# Interface chemistry of a minibinder against a bacterial cupin

The target is a bacterial quercetin dioxygenase-like cupin family protein: MIIHPAGSRPSGTGPAEYFTGTVRMDPLITAPAPARLRGVTVTFEAGARTAWHTHPLGQTLIVTSGTGLVQREGGVVETVRPGDTVFFEPDERHWHGASATVAMTHIALQEELDGSAVTWLEHVTDAEYSA

The starting design is a 75-residue helical minibinder: QPLSGLSKKERRRRELVEDAADMLPMLRGANGLENFRKRQAKKGNPDAAKLTKEDFERDVYREAEERVDRFLASQ

Structure prediction before any mutation:
Amino acid sequence: MIIHPAGSRPSGTGPAEYFTGTVRMDPLITAPAPARLRGVTVTFEAGARTAWHTHPLGQTLIVTSGTGLVQREGGVVETVRPGDTVFFEPDERHWHGASATVAMTHIALQEELDGSAVTWLEHVTDAEYSA
Amino acid sequence: QPLSGLSKKERRRRELVEDAADMLPMLRGANGLENFRKRQAKKGNPDAAKLTKEDFERDVYREAEERVDRFLASQ
């Protein structure tokens, strides 16, 4: 049994290469081999979001606070709220972030396949974000 | 200093660095090495295209160490 006390590990910043706006990342879990589970808690300031991206084995989001936005390629932007669970399918191009006026925090869970859990694509434009 | 002489503080630092380094692979992604090469080329490294996965992993570890050292200094 491993317990990671809150505040015992440093926060990270979402790099501008893969995020728009201010994003904080807090470590959650990196399961020991041979398990592949990787988890992080992500806090988006209002207007902040990921780039478009894919996950080889999908991604689960669990919204814990605020107001979130999600979109898959070819879909509409949808609002998500605390307690909502979102599953993005394997290789589905998508993005997620906070609403324009309210910050958002979610847990993100994904699995590594062949040493990677994500492929980052282009930034989400202001037009796409507001669509 | 002999490795057997590591203090509790040095052991804790190593643990934090390993945890931080494990989190960074989720940020780097499948195209992380390609992005690393691009950043190095922009900095003027003439051998940027030859950088390997091992070079990228070493850079990830260096960033993890810097982050942990900043965190520990703030406690």
């Amino acid at each position: 049994m491993i317990i990671h006390p809150a505040g015992s590990r440093p926060s990270g910043t979402g790099p501008a290469e893969y995020f728009t706006g201010t994003v904080r990342m807090d470590p959650l879990i990196t399961a020991p081999a041979p398990a592949r589970l990787r988890g992080v808690t992500v806090t988006f300031e209002a207007g902040a979001r990921t780039a478009w991206h894919t996950h080889p084995l999908g991604q689960t989001l669990i919204v814990t606070s605020g107001t979130g936005l999600v979109q898959r390629e070819g879909g509409v932007v949808e609002t998500v709220r605390p307690g909502d669970t979102v599953f993005f399918e394997p290789d589905e191009r998508h993005w997620h972030g906070a609403s324009a006026t309210v910050a958002m925090t979610h847990i993100a869970l994904q699995e590594e396949l062949d040493g990677s859990a994500v492929t980052w694509l282009e930034h989400v434009t202001d037009a796409e974000y507001s669509a | 200093q002999p490795l057997s002489g590591l203090s509790k503080k040095e052991r804790r630092r190593r643990e934090l660095v390993e945890d931080a380094a494990d989190m960074l692979p989720m940020l780097r992604g499948a195209n992380g090495l390609e992005n690393f090469r691009k950043r190095q080329a922009k900095k003027g490294n003439p051998d940027a295209a030859k950088l390997t996965k091992e070079d990228f992993e070493r850079d990830v570890y260096r960033e993890a160490e810097e982050r942990v050292d900043r965190f520990l200094a703030s406690q």

The site spans strands and loops of the target. Binder helix 1 runs from target S8 and R9 across strand residues M25, P27, T30 and R38. The following binder loop and helix 2 meet target S116, V118, W120, E17 and Y18, while helix 3 covers target S8 to P10.

All structures and binding outcomes here are computed, and none is measured. Each trial is compared with the reference, the best design up to that point.

## Helix 2 and the turn leading into it

Trial 1, N35W, is predicted to be neutral. In binder helix 2, the asparagine hydrogen-bonds to target Y18, whereas tryptophan lies against target E17 and Y18. The added surface may simply offset the lost bond, and the change is not kept.

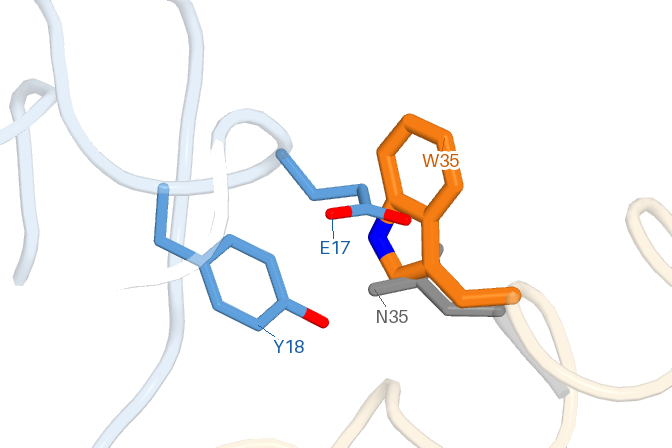
N35W beside target E17 and Y18, with the old side chain gray, the new one orange and target residues blue. Throughout, dashed lines are the polar contacts of just the one model drawn; only those that persist from model to model count as bonds in the text.

Trial 2, M26D/G29H/F71Q, is predicted to weaken binding greatly. In the reference, binder M26 rests on target R38, G29 grazes target S116, V118 and W120, and F71 covers target S8 to P10. The variant cannot be placed reliably. Losing hydrophobic side chains is a plausible cause, but no change is isolated.

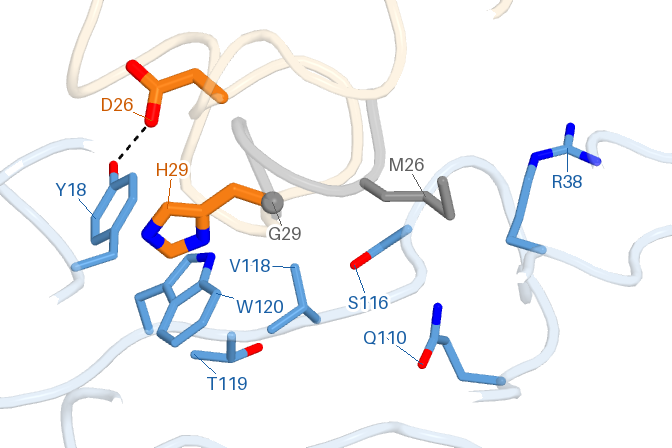
G29H and M26D, with target residues including R38, V118 and W120.

In trial 3, M26D/G29E/N31L gives a far poorer predicted binder, again without a dependable binding mode. It adds negative charge around the turn and removes the amide through which binder N31 bonds to the backbone of target W120. Either could contribute.

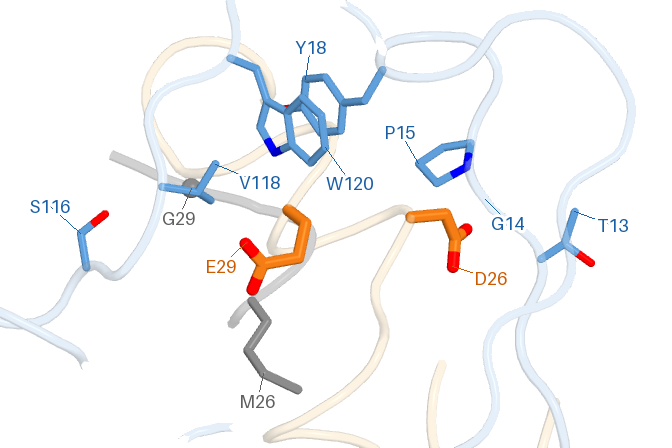
M26D and G29E laid onto the earlier design's pose, near target P15, Y18, V118 and W120.

R28V, in trial 4, is expected to leave binding about the same. This helix 1 position hydrogen-bonds to target Y18 through its backbone, which valine does too, and binder M26 gains contact with target V40. The arginine side chain appears dispensable, but the reference is unchanged.

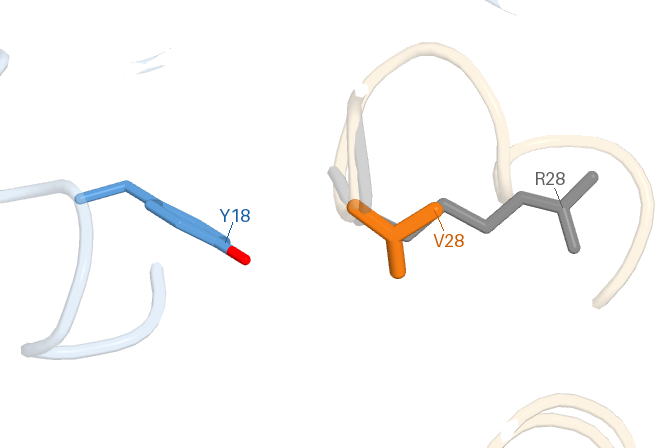
R28V beside target Y18.

Trial 5, D19E/M26R/A30T, is predicted to be deleterious. Beforehand, binder D19 only brushes target R9, M26 meets target R38, and the A30 backbone bonds to target S116 and V118. Arginine near R38 might be repelled, but the variant's placement is uncertain and the changes cannot be separated.

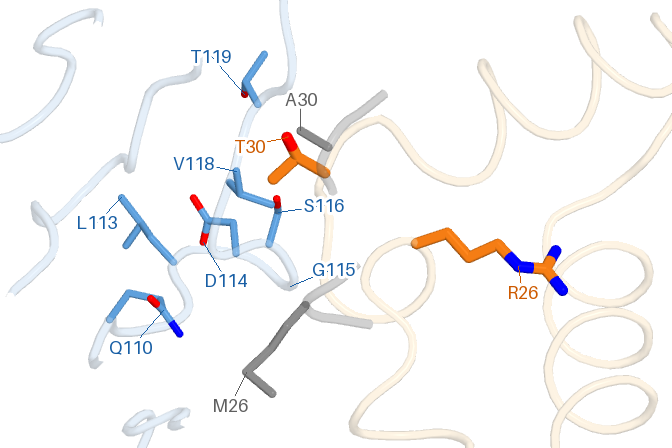
M26R and A30T laid onto the earlier design's pose, near target Q110, S116, V118 and T119.

Trial 6, L27V, is predicted to strengthen binding and becomes the reference. Near the end of helix 1, leucine contacts target M25 and makes a backbone hydrogen bond to target W120, while valine has no persistent contact in this model. Its own contacts therefore do not explain the gain. The smaller residue may let the helix settle differently, since binder M26 now lies against target P15 and Y18.

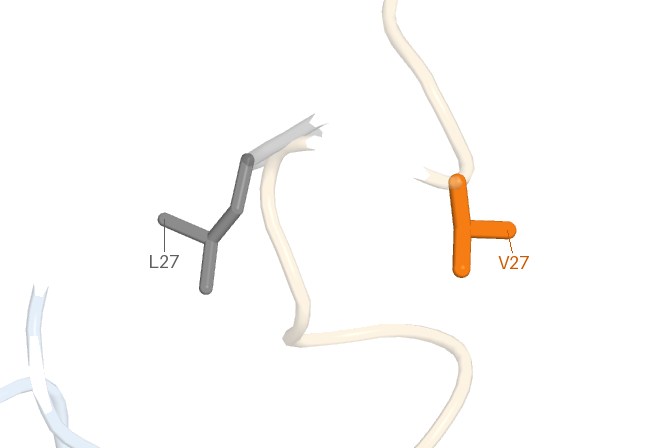
L27V, with the old binder laid onto the new pose and no target residue close enough to draw.

With N31L, trial 7 is expected to be a much weaker binder. Leucine is close to asparagine in size but cannot make its side-chain hydrogen bond to the target W120 backbone, and no reliable complex emerges. This isolated change suggests that the bond anchors the start of helix 2.

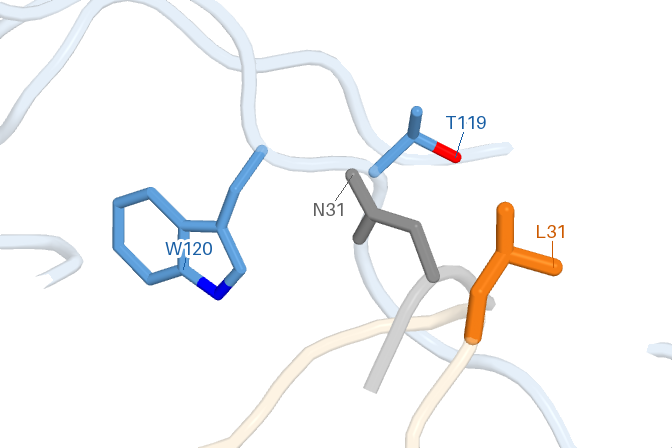
N31L beside target T119 and W120.

## Helix 1 across the strands

Trial 8, M26L, yields a poorer predicted binder. The side chain exchanges target P15 and Y18 for target R38 and Q110, and binder M23 loses touch with target V40. Flexible, unbranched methionine may fit this surface in a way that leucine cannot.

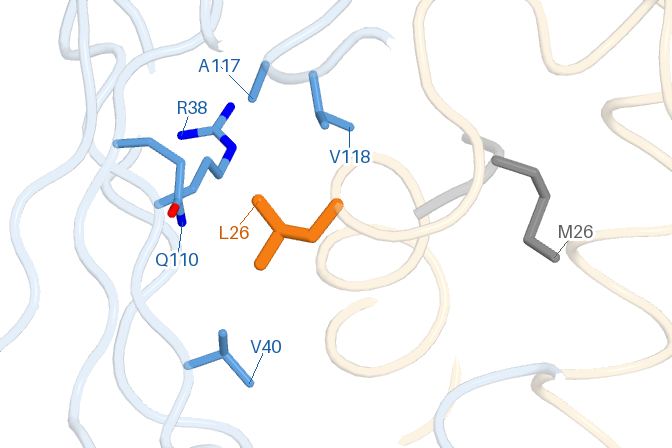
M26L near target R38, V40 and Q110, with the old binder laid onto the new pose.

M23L, in trial 9, is predicted to weaken binding. Methionine spreads over target M25, D26, P27 and V40, of which leucine reaches only P27 and V40. Binder M26 picks up target V40, apparently too little to compensate for the shorter reach.

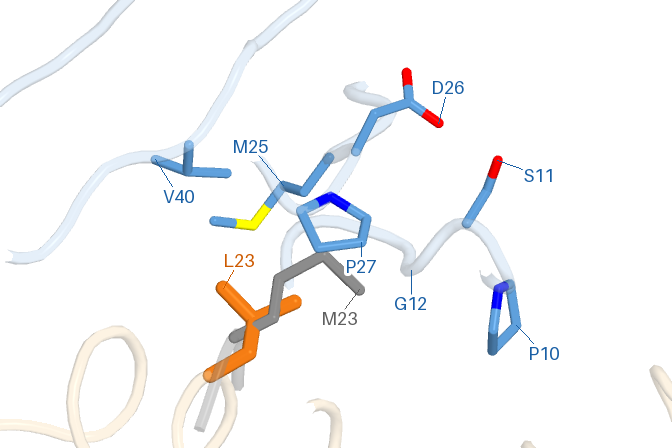
M23L with target residues including M25, D26, P27 and V40.

## The flanking contacts of helices 2 and 3

Trial 10, R39I, is predicted to be deleterious. A salt bridge from helix 2 to target E17 gives way to simple packing, and binder M23 loses target V40. An exposed carboxylate is probably better served by a positive partner than by a hydrocarbon.

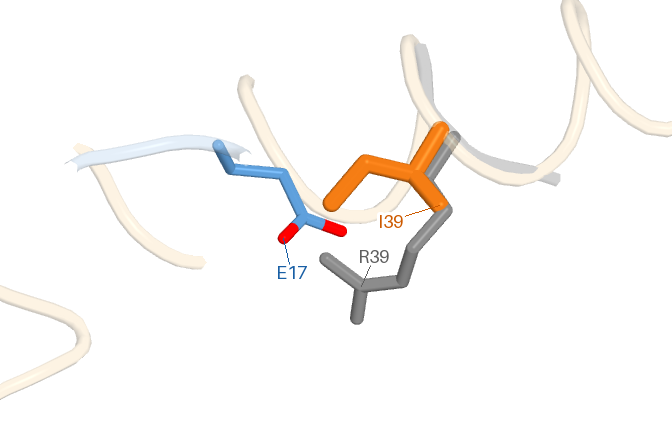
R39I beside target E17.

In trial 11, F71R is predicted to weaken binding severely. The helix 3 phenylalanine lies across target S8, R9 and P10, whereas the arginine variant finds no convincing placement. Aromatic rings pack well against proline and arginine, while a new positive charge could repel target R9.

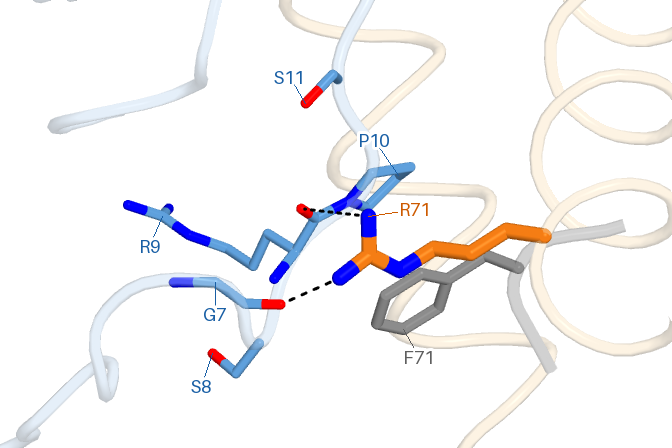
F71R beside target G7 to S11.

Trial 12, R28W/N35K/V68W, is expected to be a far weaker binder. In the reference, the binder R28 backbone bonds to target S116, N35 bonds to and rests against target Y18, and V68 skims target P10. The variant's position is unresolved. Crowding by the tryptophans and loss of the amide are both possible causes.

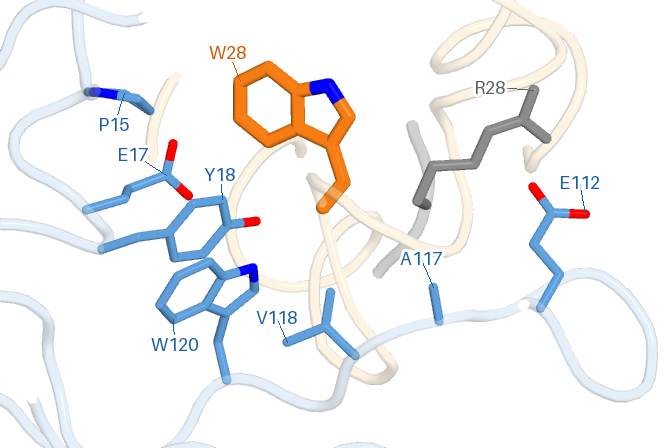
R28W laid onto the earlier design's pose, near target Y18, V118 and W120.

## The binder loops and the length of helix 1

Trial 13, R28G, gives a better predicted binder and is carried forward. The backbone bond to target S116 disappears, and glycine only lightly meets target Y18, V118 and W120. However, binder A30 now contacts target T119, and binder N31 settles against target Y18 and W120. Since valine was predicted to be neutral here in the starting design, the benefit may come from glycine's backbone freedom or its lack of a side chain.

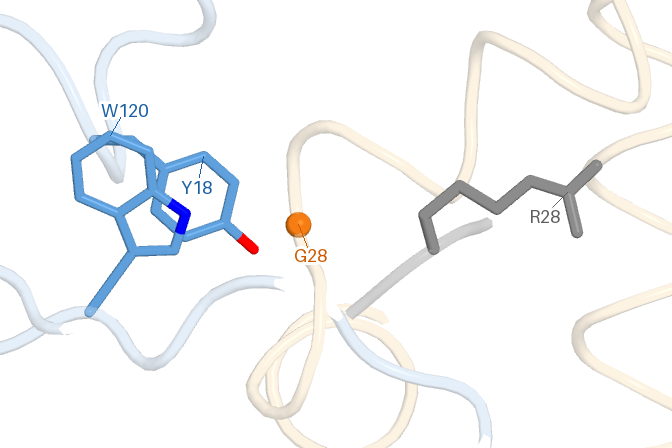
R28G near target Y18 and W120, with the old binder laid onto the new pose.

A30S, in trial 14, is predicted to be deleterious. This loop residue keeps its backbone bonds to target S116 and V118, while hydrogen bonds to target T119 and the V118 backbone replace alanine's packing against T119. The contacts do not explain the loss, although stripping water from a hydroxyl can cost more than its new bonds repay.

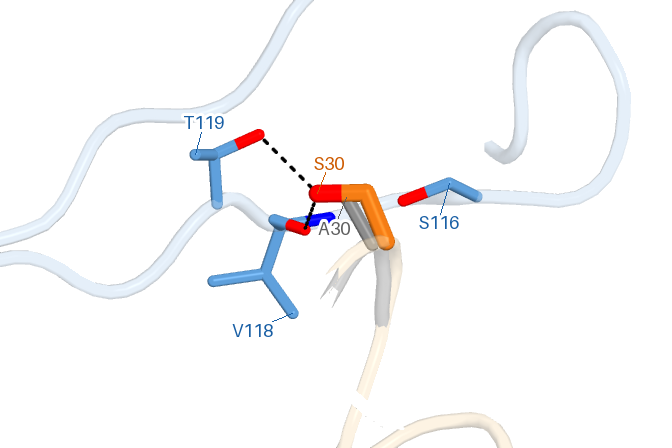
A30S beside target S116, V118 and T119.

Trial 15, D19E/P25R/A30S, is predicted to be beneficial, and all three changes enter the reference. Binder D19 by now forms a salt bridge with target R9, which the longer glutamate keeps while also lying against that residue. Binder position 25 has no lasting target contact as proline or arginine, S30 bonds as in trial 14, and N35 gains contact with target E17.

Because A30S alone fares worse, the gain presumably depends on one or both of its companions. Glutamate may fit target R9 better, and removing proline may regularize helix 1, but neither is tested separately.

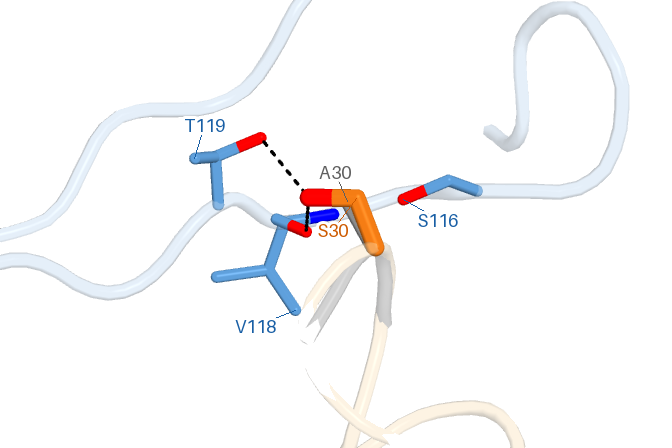
A30S in the combined variant, beside target S116, V118 and T119.

Trial 16, K50T, is predicted to be neutral and is not retained. Neither side chain at this binder loop position steadily engages the target, which is consistent with the outcome.

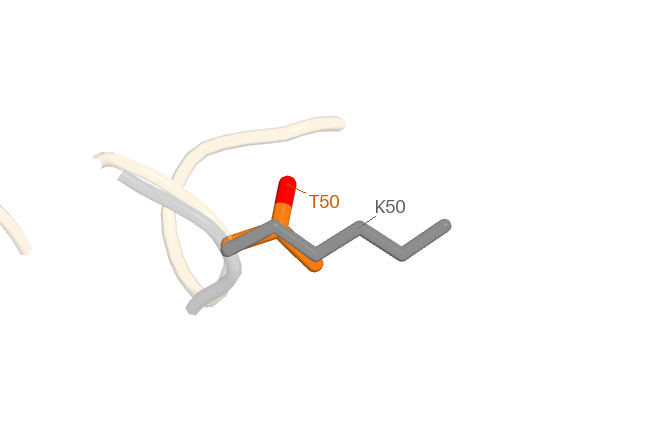
K50T, with no target residue close enough to draw.

With M23F, trial 17 is expected to be a weaker binder. Methionine contacts target P27 in this reference, and phenylalanine extends to target M25 and V40 as well. Yet binder S30 loses its side-chain bond to the target V118 backbone, and binder R67 leaves target P10. The rigid ring may gain local contact by displacing other parts of the interface.

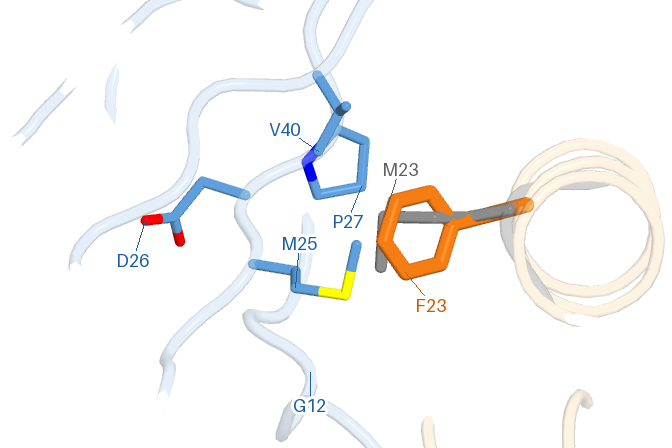
M23F with target residues including M25, P27 and V40.

Trial 18, V27F, is predicted to weaken binding greatly. Valine now sits against target P15, Y18 and M25, with a backbone bond to target W120. Phenylalanine keeps most of this, exchanging target P15 for F19. However, binder N31 loses its packing with target Y18 and W120, and the S30 hydroxyl releases the target V118 backbone. The larger residue probably wedges the turn away from the target.

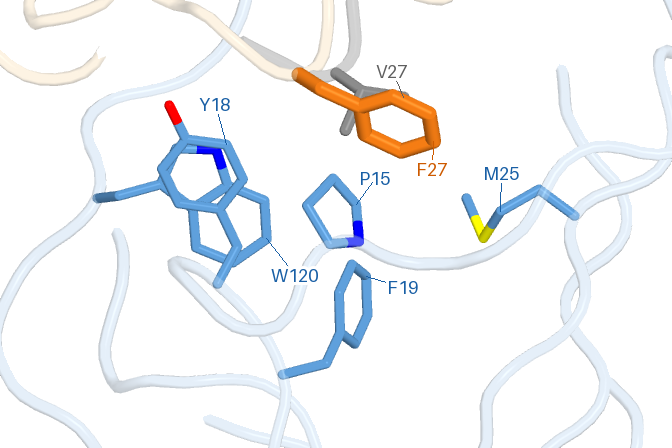
V27F among target P15, Y18, F19, M25 and W120.

## The interface as a whole

The best design comes from trial 15 and carries D19E/P25R/L27V/R28G/A30S. It is a far better predicted binder than the starting design, and its interface is modelled with confidence.

Its sequence is: QPLSGLSKKERRRRELVEEAADMLRMVGGSNGLENFRKRQAKKGNPDAAKLTKEDFERDVYREAEERVDRFLASQ

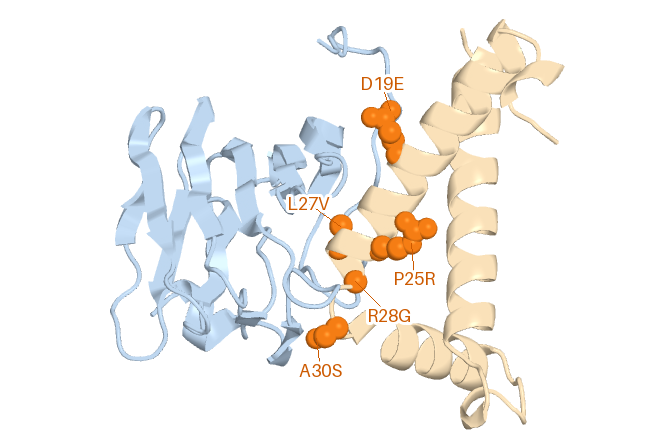
The final complex, with the target pale blue, the binder pale orange and side chains that differ from the start as orange spheres.

The predictions favor a compact binder turn held close to target Y18 and S116 to W120. This means valine at binder position 27 over leucine or phenylalanine, glycine at 28, and asparagine at 31 to bond with the target W120 backbone. Binder position 30 supplies backbone hydrogen bonds, with serine favored only in the company of E19 and R25.

Over the strands, the predictions prefer flexible methionines at binder positions 23 and 26. On the flanks, they favor an aromatic ring at 71 against target S8 to P10 and a positive charge at 39 for target E17, and they are compatible with an acid at 19 for target R9. They argue against leucine at binder position 23 or 26, aromatic bulk at 23 or 27, and hydrophobic replacements for N31 or R39. Added local contact is not expected to help when it loosens the turn.